Side-chain replacements in a minibinder against a Cro/CI family transcriptional regulator

The target is a Cro/CI family transcriptional regulator from Comamonadaceae.

Target sequence: MKPSALLAYFGSQAAIARTLGCSQPSVNEWFEKDSVPEGRQYQAQLATNGELVADRPADRAAALGLSPGGAAHCLSPSVSEGAHA

Starting binder sequence: SLPIVIEVYDPDGPPMRIFIGEQNGTVEIFIWLKDEDLDGPPAQIIALPRPSREEIEAVRKKVYKMARADGISEEEAQKAARRAADAVRALAA

Co-folded model of the target and the binder:
């Protein structure tokens, strides 16, 4: 999202700063640069329940230590659950 | 509603921070290590559509492992792991 979207949702730079737990001078810098830092975009997405969406360049979701292409069941300690069959 | 924020205590520096929220049945977890700026990208992003019990346990294990690798004490790492898993479970309900 752009800083203007934050302003439209929250109503003021002070409200943005209060919600995201950062200083208003930091928020003002985002408006001067027309850019919201990546981490603050994720925080804003969560704070708005996804009404504001972070600029996610590519799928960066990492599995929970699961294999990169695998599902959660790939973590089963017994891989030979049909060993006798 | 507001995201759940877990600050993982470390006596030697800033806390490790975990943000957890839910949208349309998908739980998202963002983890910053204790030396990372919250403006920058998180060290870990996890997105779980309709998290299962196995995935919730995997969150517990992942948070514990990351906290220990980041130098967090055993006690605080276990506490953070439990709180993260509980938060995922609560948001998935």
């Amino acid at each position: 999202m752009k800083p203007s979207a934050l302003l439209a949702y929250f109503g003021s730079q002070a409200a943005i700063a209060r919600t995201l737990g950062c200083s208003q001078p930091s928020v003002n810098e985002w408006f001067e640069k027309d850019s919201v830092p990546e981490g603050r975009q994720y925080q804003a997405q969560l704070a708005t329940n996804g009404e504001l969406v972070a600029d996610r360049p590519a799928d960066r979701a990492a599995a929970l230590g699961l294999s990169p292409g695998g599902a959660a069941h790939c973590l089963s300690p017994s891989v030979s659950e049909g060993a006798h069959a | 509603s507001l995201p759940i924020v877990i600050e993982v205590y470390d006596p030697d520096g800033p806390p490790m921070r975990i943000f957890i929220g839910e949208q349309n049945g998908t739980v998202e977890i963002f983890i910053w290590l204790k030396d990372e700026d919250l403006d920058g990208p998180p060290a870990q992003i996890i997105a779980l559509p309709r998290p299962s019990r196995e995935e919730i346990e995997a969150v517990r294990k992942k948070v514990y492992k990351m906290a220990r690798a980041d130098g967090i004490s055993e006690e605080e790492a276990q506490k953070a792991a439990r709180r993260a898993a509980d938060a995922v479970r609560a948001l998935a309900a």

Every structure and binding outcome here is a computed prediction, and none has been measured in an experiment.

1. What happens when the binder takes S1T and P3W together? The pair is predicted to be very harmful. In the starting design, binder Ser1 makes a backbone hydrogen bond to target Asn49, and Pro3, in the same loop, rests against target Leu46 and Ala47. The variant cannot be placed reliably. Tryptophan may be too bulky for proline's spot, but either replacement could be responsible, and neither is kept.

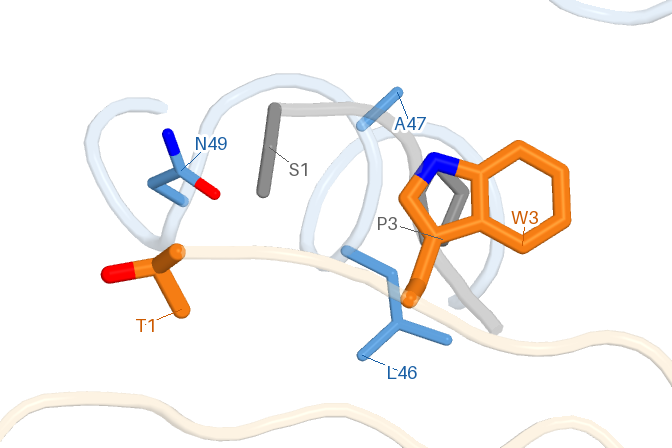
S1T and P3W beside target Leu46, Ala47 and Asn49, with old side chains in gray, new ones in orange and target residues in blue. Throughout, dashed lines are the polar contacts of just the one model drawn; only those that persist from model to model count as bonds in the text.

2. How does K62D, in the binder's first helix, fare? It is predicted to be harmful and is dropped. Binder Lys62 has no consistent contact with the target, yet reversing its charge leaves the binding arrangement uncertain. The contacts do not explain why.

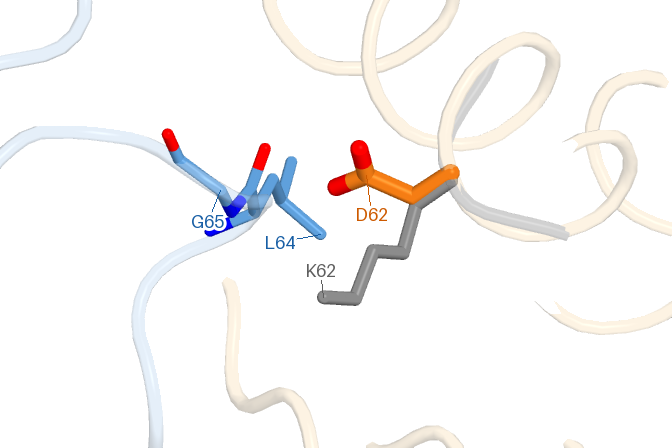
K62D overlaid on the earlier design's pose, with target Leu64 and Gly65.

3. What do L38Y and Q44N do as a pair? The prediction is that they are severely harmful, so the parent sequence stands. The binder's loop residue Leu38 forms a backbone hydrogen bond to target Gln43, while its Gln44, on the fourth strand, only grazes target Ala62 and Ala63. No dependable complex emerges afterward. A larger ring might disturb the loop, though the two effects cannot be separated.

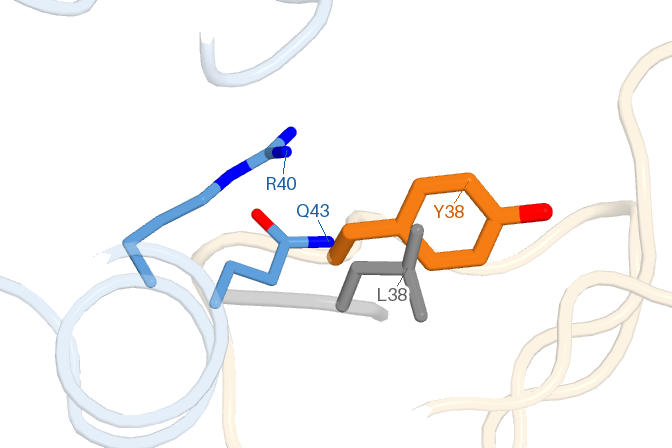
L38Y near target Arg40 and Gln43.

4. How does the same binder loop respond to D39F with G40V? This round is predicted to be very harmful and is not carried forward. Binder Asp39 lies against target Pro37, hydrogen bonds backbone to backbone with target Glu38 and Gly39, and forms a salt bridge with target Arg40. Binder Gly40 just brushes target Gly39. The variant has no settled placement, perhaps because it loses both a complementary charge and glycine's backbone freedom.

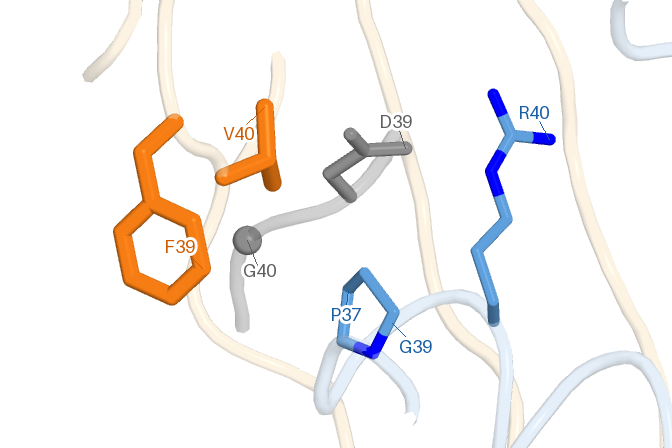
D39F and G40V overlaid on the earlier design's pose, with target Pro37, Gly39 and Arg40.

5. What if G40V is paired with I45L? The combination is predicted to be highly harmful and is discarded. Binder Ile45, on the fourth strand, sits against target Tyr42 and Arg60 beforehand, and no trustworthy contacts can be read afterward. Valine may strain the binder loop at position 40, but it is not tested alone.

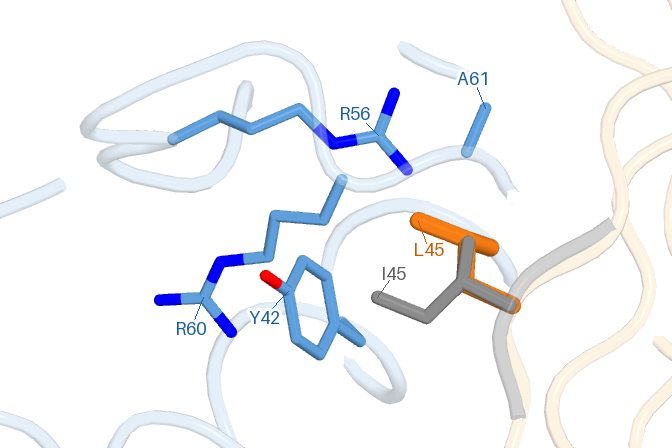
I45L overlaid on the earlier design's pose, with target Tyr42, Arg56, Arg60 and Ala61.

6. What does L38F do by itself? It is predicted to be very harmful, and the starting design remains the parent sequence. Binder Leu38 has its backbone bond to target Gln43, whereas the Phe38 variant finds no convincing position. Phenylalanine offers the same backbone groups, so the difficulty presumably lies in fitting its ring into this version of the interface.

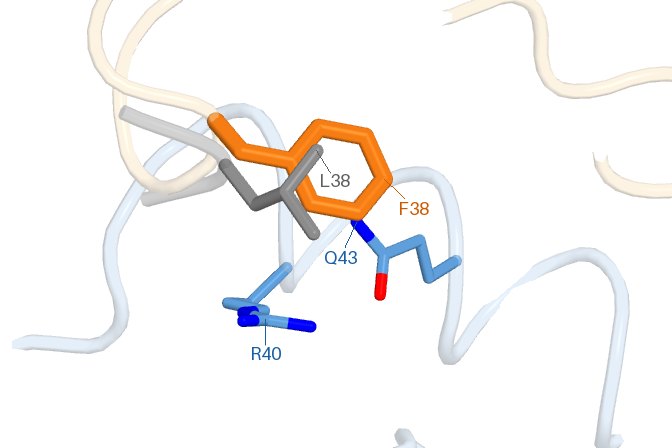
L38F beside target Arg40 and Gln43.

7. What follows from F19D and E22A on the binder's second strand? Together they are predicted to be helpful, and both enter the parent sequence. Binder Phe19 presses on target Gln43, whereas Asp19 only skims target Gln43 and Leu46. Binder position 22 grazes target Asn49 before and after. The binder also shifts, and its Leu38 now touches the target only lightly. Removing the ring may allow a better seating, but the contacts do not show which replacement matters.

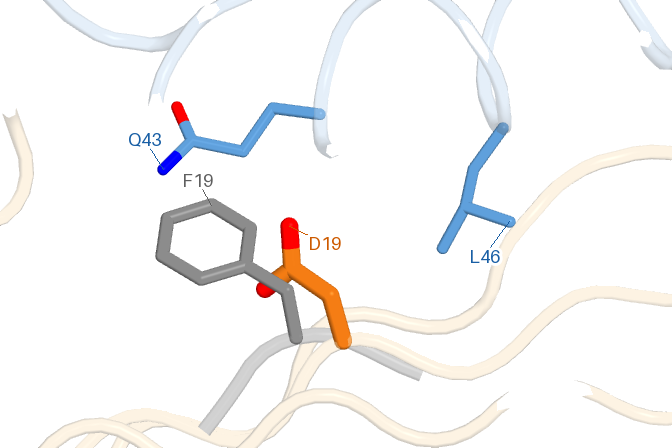
F19D with target Gln43 and Leu46.

8. How does I45Y alone compare with the parent sequence? It is predicted to be harmless, with about the same result, and is not adopted. Binder Ile45 leans on target Tyr42, while Tyr45 reaches target Ala58 and Arg60. As the binder moves, its Pro41 meets target Glu38, and its Leu48 and Ala58 meet target Leu64. However, binder Glu28 loses its hydrogen bond to target Gln45, and binder Leu48 leaves target Leu66. The gains and losses appear to cancel.

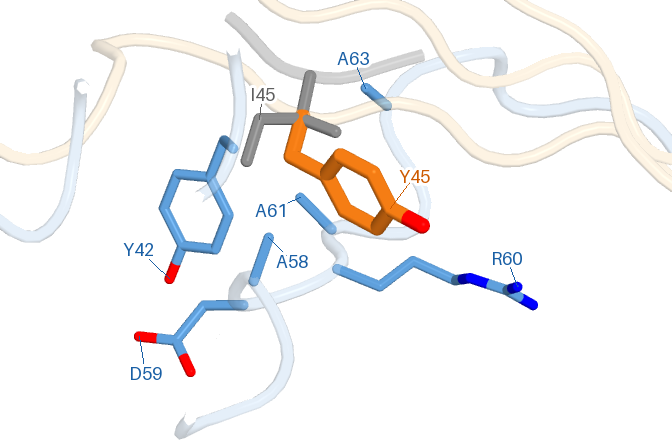
I45Y among target Tyr42, Ala58, Asp59 and Arg60.

9. What comes of combining I45Y with K62D? The pair is predicted to be harmless but brings no real gain, so the parent sequence is unchanged. Binder Tyr45 trades target Tyr42 for Ala58, Asp59, Ala62 and Cys74, and binder position 62 still has no steady partner. In the shifted complex, binder Phe30 gains target Ala58 and binder Pro49 gains target Ser78, while the losses of round 8 recur. The harm from K62D in round 2 seems to depend on the surrounding sequence.

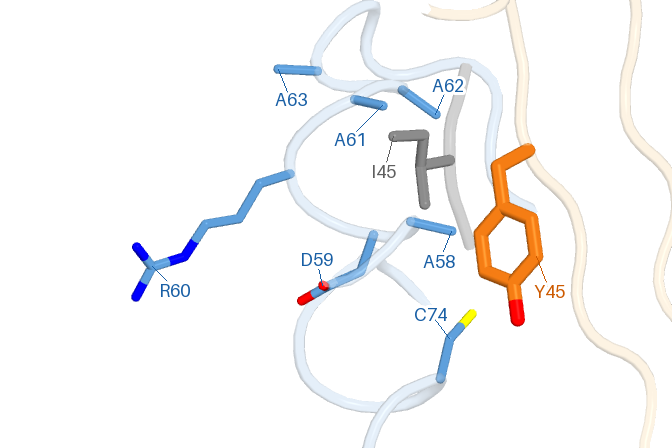
I45Y with target Ala58, Asp59, Ala62 and Cys74.

10. What is the effect of W32Y together with K62Q? A very harmful effect is predicted, and both are left out. Binder Trp32, on the third strand, lies over target Gly39, while binder Lys62 makes no lasting contact. The variant cannot be positioned with confidence. Tryptophan's broad ring may cover the exposed backbone at a glycine better than tyrosine does, although K62Q could also contribute.

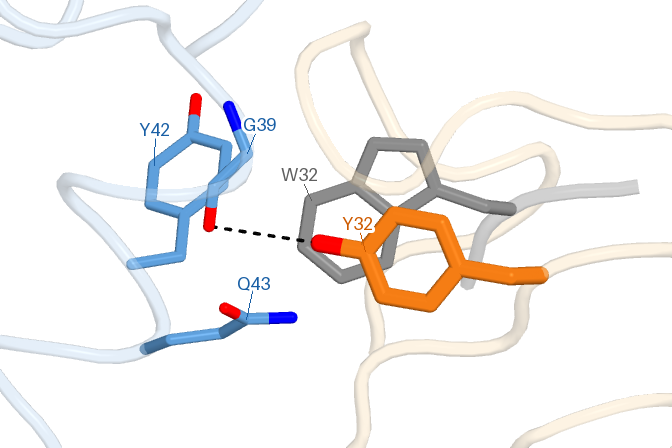
W32Y near target Gly39, Tyr42 and Gln43.

11. How does the design respond to I45L alone? This replacement is predicted to be harmful and is set aside. Binder Leu45 gives up isoleucine's contact with target Tyr42 and makes a backbone-to-backbone hydrogen bond with target Ala62. The binder shifts, parting its Glu28 from target Gln45 and its Leu48 from target Leu66. Tyr45 incurs those losses too, but may offset them with side-chain packing that leucine does not supply.

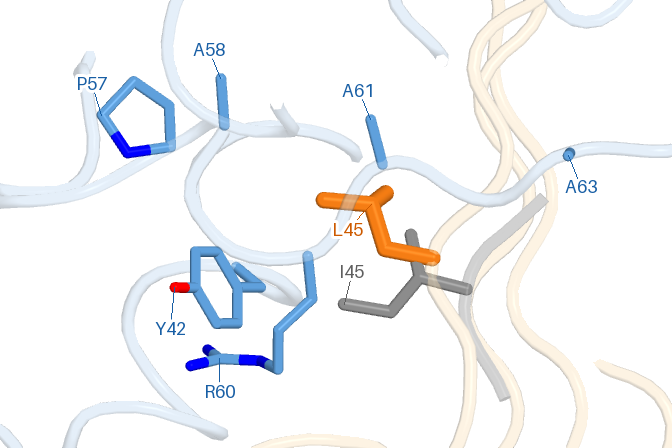
I45L among target Tyr42, Pro57, Ala58 and Arg60.

12. Where do L38I and R82N leave the design? They are predicted to be harmful, and neither is retained. Binder Leu38 only brushes target Gly39, Arg40 and Gln43, whereas Ile38 rests on that arginine and makes a backbone hydrogen bond to the glutamine. Position 82, in the binder's second helix, has no steady target contact either way. The binder moves and its Leu48 loses target Leu66, but the contacts do not clearly account for the decline.

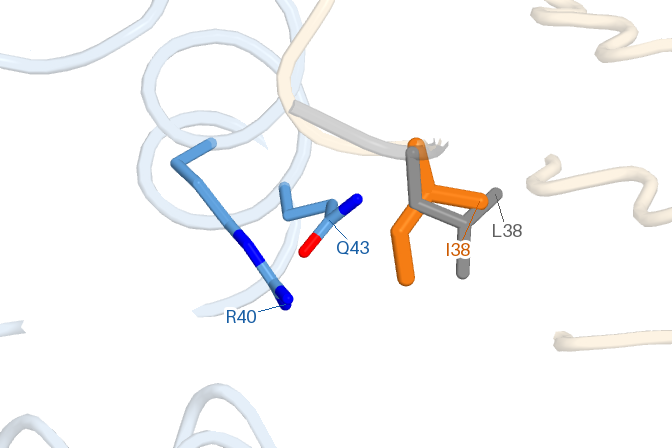
L38I with target Arg40 and Gln43, the old binder overlaid on the new pose.

13. What happens when L38F and I45Y arrive together? The pair is predicted to be helpful and joins the parent sequence. Binder Phe38 makes a backbone hydrogen bond to target Gln43, which Leu38 only skims, and binder Tyr45 exchanges target Tyr42 for Ala58 and Asp59. In the new seating, binder Arg17 hydrogen bonds to the backbone of target Leu20 and lies against target Gln43, and binder Phe30 reaches target Ala58. The links to target Gln45 and Leu66 are lost. Given round 6, Phe38 probably needs Tyr45, the round 7 replacements, or both.

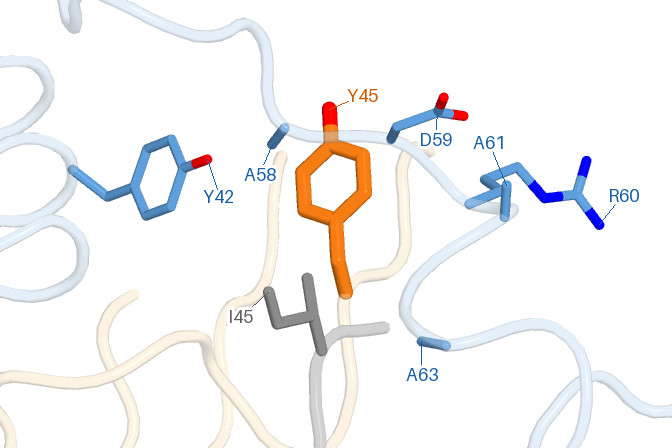
I45Y beside target Tyr42, Ala58, Asp59 and Arg60.

14. What does P49F do on the binder's fourth strand? It is predicted to be helpful and is carried forward. Neither proline nor phenylalanine holds a steady target contact here. The binder shifts so that its Pro41 meets target Glu38, and its Asp39 lies against target Arg40 without the earlier salt bridge. The benefit is presumably indirect, perhaps because removing proline relaxes the strand.

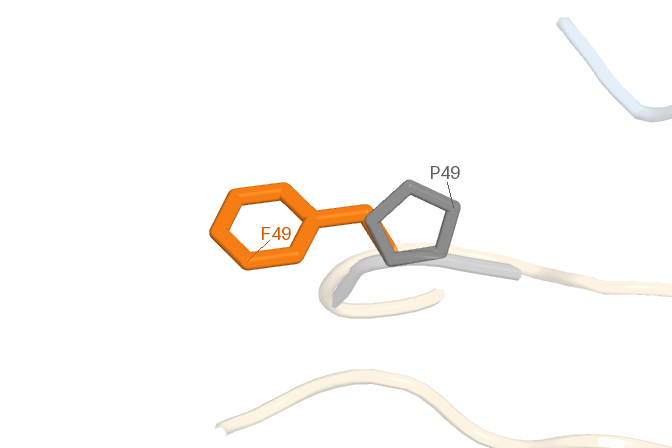
P49F, with the old binder overlaid on the new pose and no target residue near enough to draw.

15. How do F30A and E54D fare? They are predicted to be strongly harmful and are rejected. Binder Phe30, on the third strand, spans target Tyr42, Leu46 and Ala58, while Ala30 scarcely reaches Leu46. Binder position 54, in the first helix, has no consistent contact in either form. The binder shifts, its Pro3 leaving target Leu46 and its Asp37 losing a backbone bond to target Arg40. Salt bridges form from binder Glu28 and Asp39 to target Arg60 and Arg40, respectively, without making up the loss. The missing ring is the likelier cause, though it is not isolated.

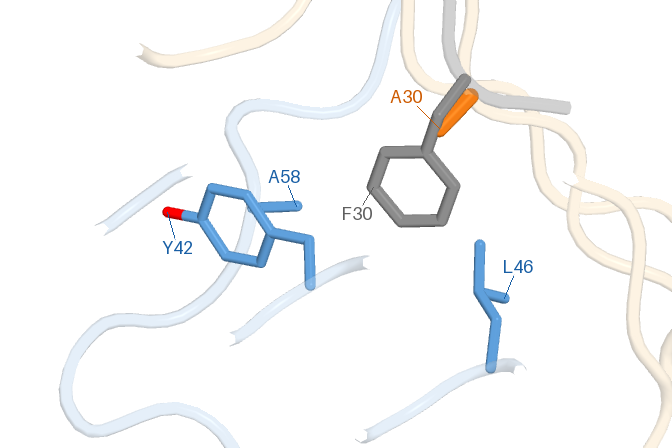
F30A with target Tyr42, Leu46 and Ala58.

16. What results from S1D with D19E? The prediction is very harmful, so the parent sequence stays. Binder Ser1 only grazes target Asn49, as binder Asp19 does target Gln43 and Leu46, yet the variant has no reliable placement. Glutamate might crowd the interface, but such light contacts explain little.

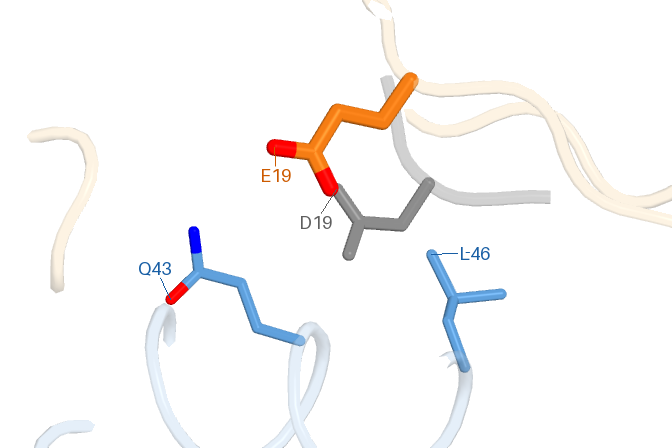
D19E beside target Gln43 and Leu46.

The best design comes from round 14 and carries F19D, E22A, L38F, I45Y and P49F. It is predicted to be far better than the starting design, with a confidently modelled interface.

Final binder sequence: SLPIVIEVYDPDGPPMRIDIGAQNGTVEIFIWLKDEDFDGPPAQYIALFRPSREEIEAVRKKVYKMARADGISEEEAQKAARRAADAVRALAA

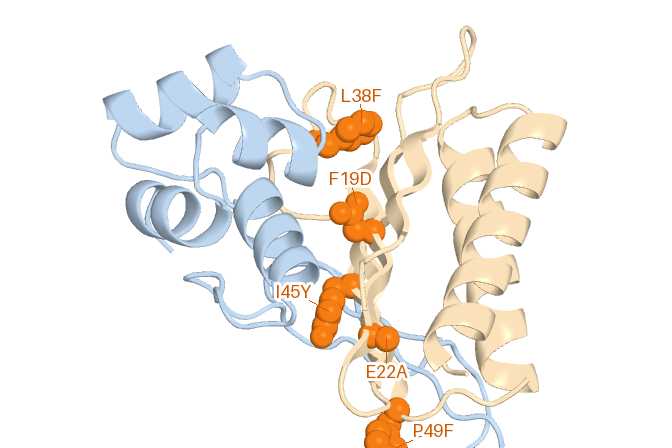
The whole final complex, with the target in pale blue, the binder in pale orange and side chains that differ from the start as orange spheres.

Against this target, the predictions favor aromatic rings and prolines gathered around the helix bearing target Gly39, Tyr42, Gln43 and Leu46. Binder Phe30 covers target Tyr42, Leu46 and Ala58, and binder Trp32 covers target Gly39, Tyr42 and Gln43. Binder Pro3 meets target Leu46 and Ala47, while binder Pro41 and Pro42 meet target Glu38 and Tyr42. Binder Tyr45 extends the surface to target Ala58 and Arg60.

They also favor preserving the binder loop from Asp37 to Gly40, whose backbone hydrogen bonds to target Gly39, Arg40 and Gln43, with aspartate at binder position 39 and glycine at 40. The long polar side chains of binder Arg17 and Gln23 bond to the target backbone at Leu20 and Asn49, although Arg17 sits near the like charge of target Arg40. Within the binder, Asp19 and Ala22 are favored as a pair, Phe38 only alongside that pair and Tyr45, and phenylalanine over proline at position 49.

The predictions disfavor leucine at binder position 45. On the less certain evidence of paired replacements, they also disfavor shrinking the binder's Phe30 or Trp32, enlarging its Pro3, Asp19 or Gly40, putting tyrosine or isoleucine at its position 38, and making its Asp39 hydrophobic.